# Shaping a minibinder against glyoxalase

The starting design is a 74-residue minibinder that lays two helices against its target, glyoxalase.

Target: MEDTNTVIKPTAPTSEDANLRFKKIDHIAIAVSNLDQAITFYSSQLGFTLQRRLNVAGKKTGMISAEMERDGLKFVLCQGTEPESQVSRLVAEFGPGVAHIALEVDEVEVAAKALAQRGLQFDTSVINGGSLKQIFSSRDPNSGMSFEFIERHGEQGFLEENVHELFAQLEKSGAY

Starting design: MTREEKIRKYLRNRRLLQGQIADFEQMIREARERQAANGSDEIEAEIGATGMYLAFAVMMLRVAEKQLAILYAQ

The binder's second helix sets M52, A55 and F56 against the target's strands, while binder E42 and E44 pair with target arginines. The first helix reaches loops around target K59 and N128, and both helices meet the target helix bearing Q86 and R89.

All structures and outcomes here are computed predictions, untested by experiment. Each round makes substitutions in the baseline, the best binder so far.

## Round 1

Problem: What do two new tyrosines, E44->Y + A57->Y, do?

Solution: Predicted affinity is lower, so the baseline stays. Binder Y44 rests against target S131 and R152 but lacks glutamate's hydrogen bond and salt bridge to them. Binder Y57 hydrogen bonds to target T61, while binder Q20 stops doing so. Either exchange could be costly.

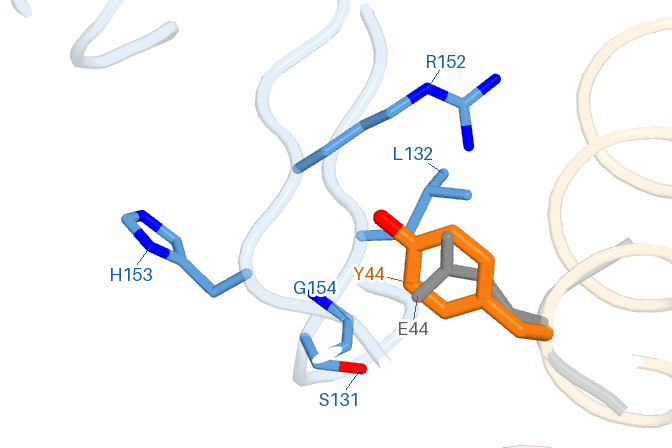
E44->Y near target S131, L132 and R152, with the old side chain gray, the new one orange and target residues blue. Here and below, any dashes link polar atoms that lie close in one sampled model; the discussion ignores those that don't recur across predictions.

## Round 2

Problem: What follows from trimming both helices with E25->A + V58->A?

Solution: Predicted affinity is higher, and both substitutions enter the baseline. Binder position 25 has no lasting target contact in either form, and position 58 touches target D123 either way. Binder M60 gains contact with target E93, but other contacts disappear, leaving no clear explanation.

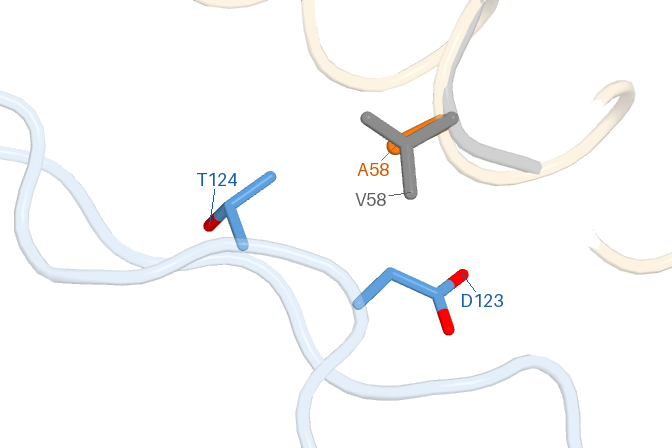
V58->A beside target D123 and T124.

## Round 3

Problem: How does the second helix take M52->P + Y53->S + A57->S?

Solution: Predicted affinity is about the same, and the baseline is retained. Binder P52 touches target F136 instead of C78 and H100, and binder S53 gives up tyrosine's broad packing while still hydrogen bonding to target Q86. Proline usually strains a helix, but a new hydrogen bond from binder Y10 to target E93 may help compensate.

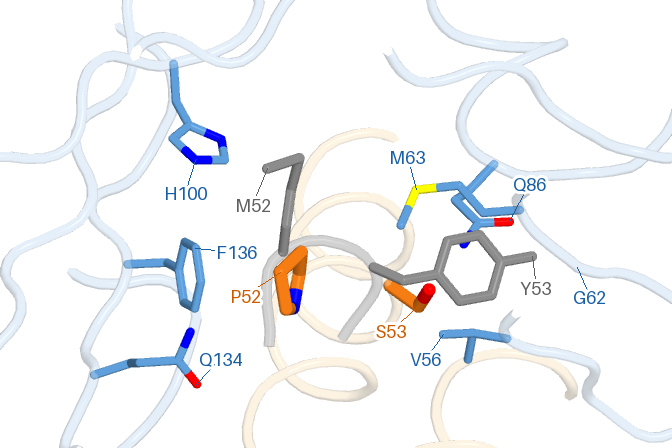
Y53->S + M52->P among target M63, Q86, H100 and F136.

## Round 4

Problem: Does L16->F + R32->H + I47->K suit the target's loops?

Solution: The variant has lower predicted affinity and is set aside. Binder F16 reaches target K60, and binder H32 and K47 hydrogen bond to the backbone of target G129. However, binder E44 loses its salt bridge to target R152, perhaps disturbed by the new positive charge one helical turn away.

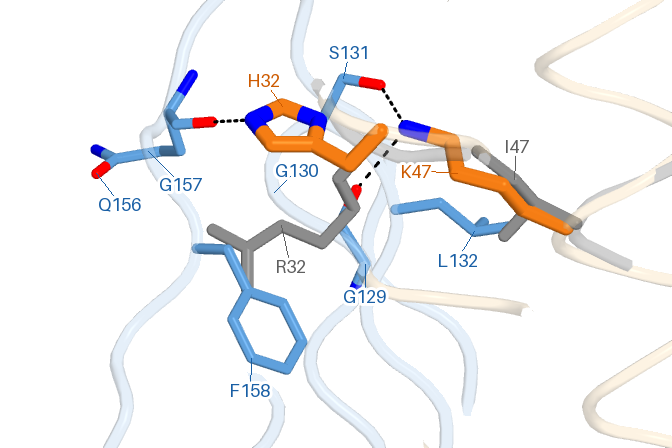
R32->H + I47->K near target G129, S131 and F158, with the old binder laid onto the new pose.

## Round 5

Problem: What comes of redistributing bulk with G51->L + L54->K + F56->V?

Solution: The baseline stands, as predicted affinity is lower. Binder L51 settles against target I127 and Q134, binder K54 only grazes target I127, and the pose shifts. Binder V56 still meets the target helix but loses phenylalanine's reach to target M63, C78, A99 and H100, plausibly leaving that pocket underfilled.

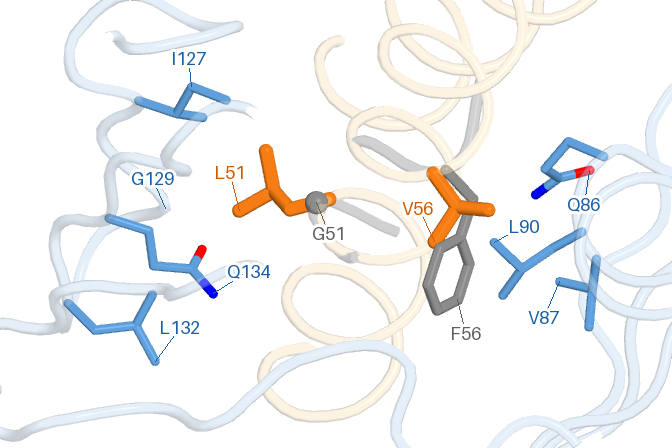
F56->V + G51->L with target V87, L90, I127 and Q134.

## Round 6

Problem: How does a larger hydrophobic side chain, A55->L, fare?

Solution: Predicted affinity is far lower, so alanine stays. Leucine keeps the contact with target F136 and adds target H100, yet binder Y53 loses a hydrogen bond to target Q86 and binder A57 no longer rests on it. The extra bulk probably keeps the helix from seating closely.

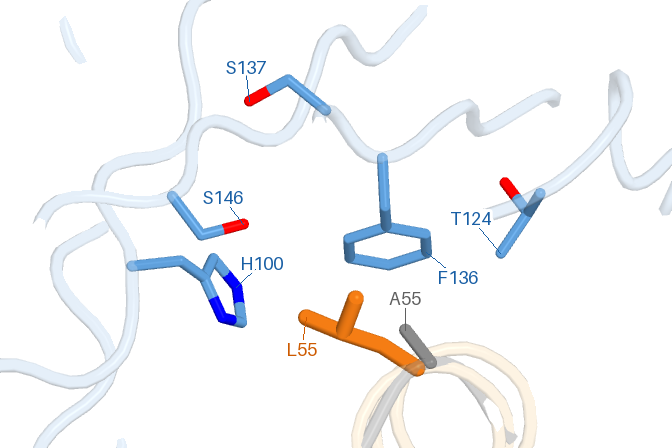
A55->L beside target H100 and F136.

## Round 7

Problem: What happens when Y53->A removes an aromatic ring?

Solution: Predicted affinity comes out higher, making this the baseline. Tyrosine spread across target V56, T61, G62, M63, Q86 and V87. Alanine simply touches target M63 and hydrogen bonds through its backbone to target Q86. Meanwhile, binder Q20 and D23 gain hydrogen bonds to the backbones of target E84 and K59, respectively. Despite its contacts, the ring may have hindered the first helix from settling against these loops.

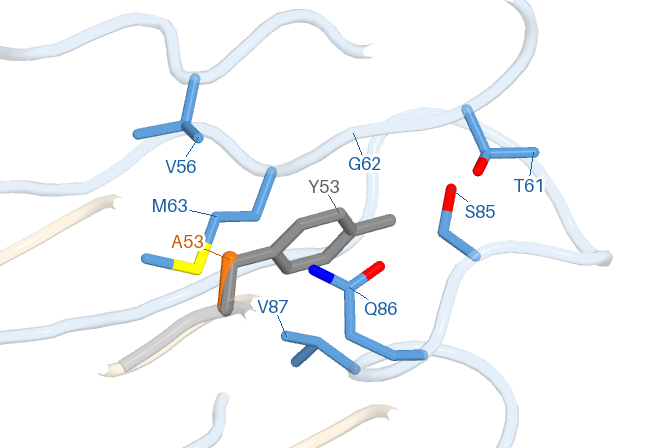
Y53->A among target V56, T61, M63 and Q86.

## Round 8

Problem: Does adding a negative charge with Q20->E matter?

Solution: Predicted affinity hardly moves, and the baseline keeps glutamine. The similarly sized glutamate preserves the hydrogen bond to target T61 and switches backbone partners from target E84 to Q86, apparently an even trade.

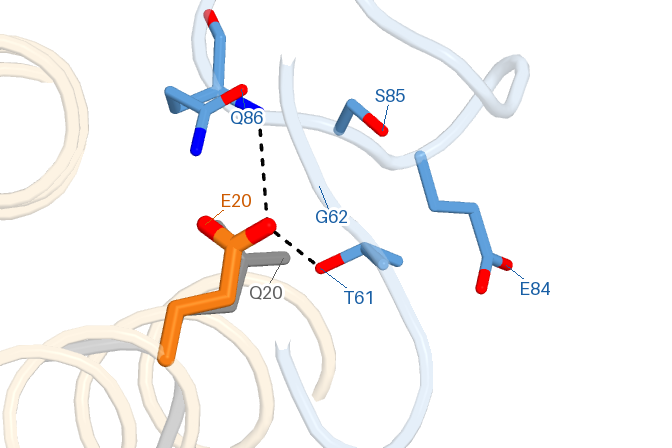
Q20->E near target T61, E84 and Q86.

## Round 9

Problem: What does restoring valine with A58->V do?

Solution: It leaves predicted affinity essentially unchanged and is not adopted. Either side chain lies against target D123. This suggests that E25->A mattered more in round 2, although the background has since changed.

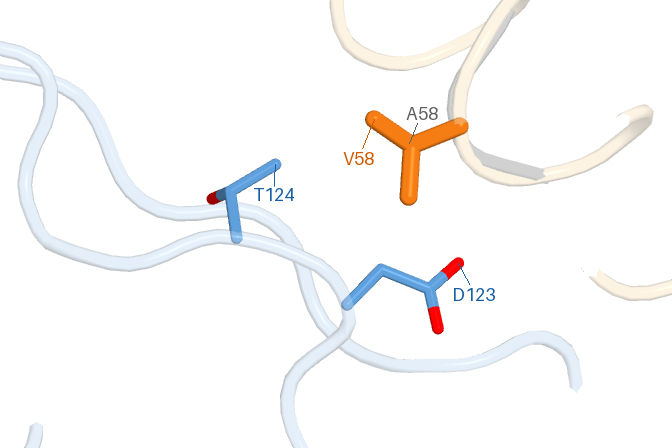
A58->V beside target D123 and T124.

## Round 10

Problem: How does exchanging an acid for a hydrophobic residue, D23->V, play out?

Solution: Predicted affinity is much lower, and aspartate remains. Binder D23 lies against target K59 and hydrogen bonds to its backbone. Valine's side chain cannot form that bond, so a loop anchor may be lost, though the variant has no reliable pose to confirm it.

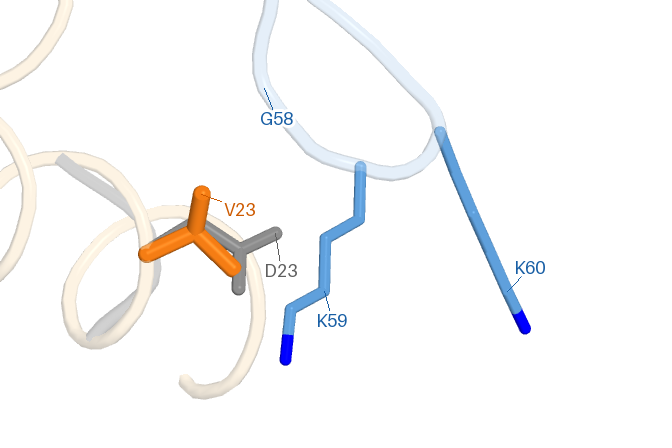
D23->V near target G58, K59 and K60, with the variant laid onto the earlier design's pose.

## Round 11

Problem: What is the effect of D23->Y + A55->L + M60->K?

Solution: Far lower predicted affinity rules the set out. The variant cannot be placed with confidence. It removes the aspartate that held target K59, repeats the leucine from round 6, and puts a positive charge where binder M60 lay against target R89, L90 and E93. Each could contribute.

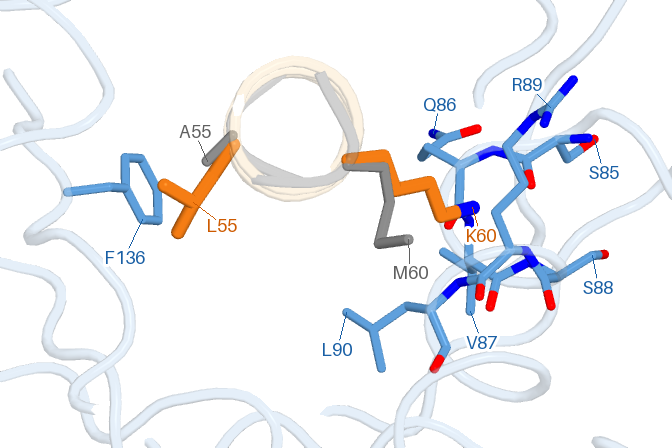
M60->K + A55->L near target R89, L90 and F136, with the variant laid onto the earlier design's pose.

## Round 12

Problem: What changes when G48->S adds a small side chain?

Solution: Predicted affinity stays about level, so glycine is kept. The hydrogen bond to target Q134 comes from the binder's backbone and survives, which probably explains why either small residue serves.

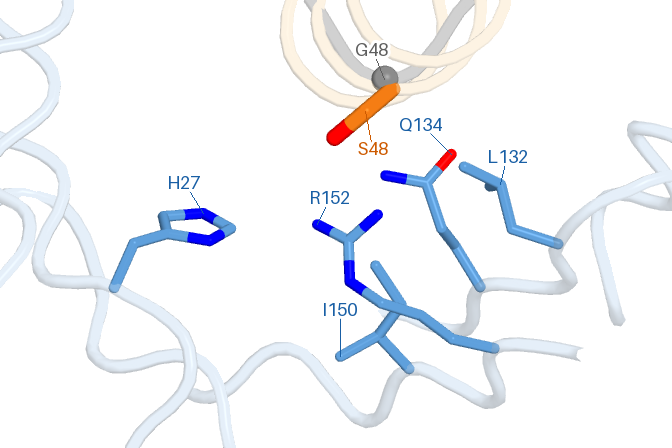
G48->S near target H27, L132 and Q134.

## Round 13

Problem: How does L17->S + Q20->E + A58->V compare with the baseline?

Solution: Predicted affinity is higher, and all three substitutions are carried forward. Binder S17 hydrogen bonds to target R89, which leucine merely leaned on. Binder E20 forms a salt bridge with the same arginine and hydrogen bonds to target T61 and Q86, while binder V58 stays against target D123.

Q20->E and A58->V each changed little alone, which points to serine or the combination. Perhaps the smaller, polar neighbor lets the glutamate and arginine meet.

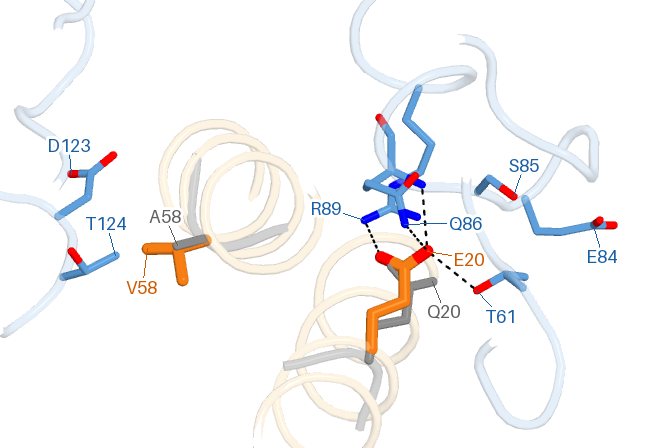
Q20->E + A58->V with target T61, Q86, R89 and D123.

## Round 14

Problem: What does shortening a hydrophobic side chain with L54->V bring?

Solution: Leucine stays, because predicted affinity is far lower with valine. Binder L54 rests on target I127. Valine has less reach and favors helices less, and either could matter, but no dependable pose emerges to show how.

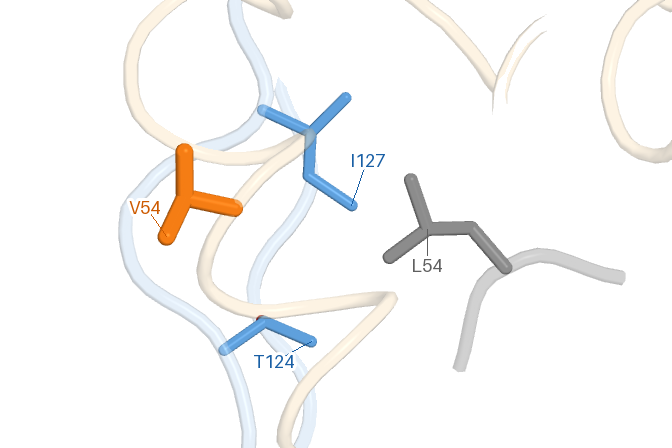
L54->V near target T124 and I127, with the variant laid onto the earlier design's pose.

## Round 15

Problem: Where does E42->K + I47->A + F56->W leave the design?

Solution: Its predicted affinity is much lower, and the baseline is unchanged. With the pose uncertain, only the old contacts offer clues. Lysine reverses the charge that paired with target R52, alanine shortens the side chain touching target G129, and tryptophan may overfill the pocket around target M63 and V87.

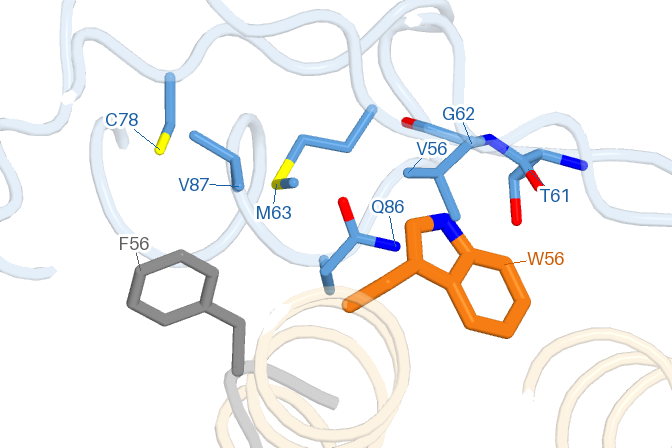
F56->W among target M63, C78 and V87, with the variant laid onto the earlier design's pose.

## Round 16

Problem: How do two aromatic substitutions, R32->Y + L54->W, perform?

Solution: Predicted affinity is far lower, so neither is kept. Binder R32 hydrogen bonded to the backbone of target N128, and binder L54 touched neighboring target I127. Rigid rings may fit this loop poorly, although the variant yields no trustworthy pose.

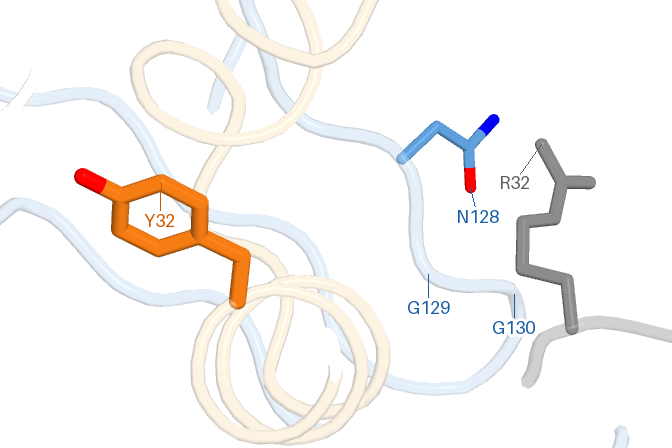
R32->Y near target N128, G129 and G130, with the variant laid onto the earlier design's pose.

## The resulting design

The best design comes from round 13, with far higher predicted affinity than the start and a confidently modelled interface. It carries L17->S + Q20->E + E25->A + Y53->A, with binder position 58 back at valine.

Final design: MTREEKIRKYLRNRRLSQGEIADFAQMIREARERQAANGSDEIEAEIGATGMALAFAVMMLRVAEKQLAILYAQ

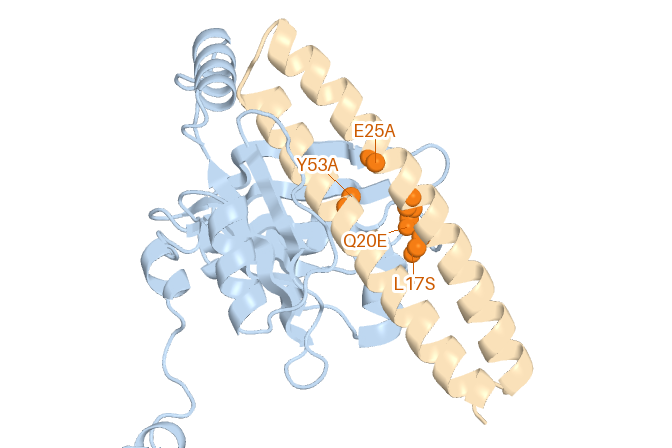
The whole final complex, with the target pale blue, the binder pale orange and side chains that differ from the start as orange spheres.

## What this target wants

The predictions favor a closely fitted hydrophobic center on the binder's second helix: F56 in the pocket around target M63, C78 and V87, L54 against target I127, and A55 against target F136. Alanine is preferred to tyrosine at binder position 53, while position 48 accepts glycine or serine and position 58 alanine or valine.

Around that center, they favor polar partners: binder S17 and E20 together at target R89, and binder D23 at the backbone of target K59. Evidence from combined substitutions also supports keeping binder E42 and E44 opposite target R52 and R152, binder R32 at target N128, and binder M60 against the target helix.

They argue against leucine at binder position 55, valine at 23 or 54, and combinations that resize F56 or remove the acids facing the target's arginines.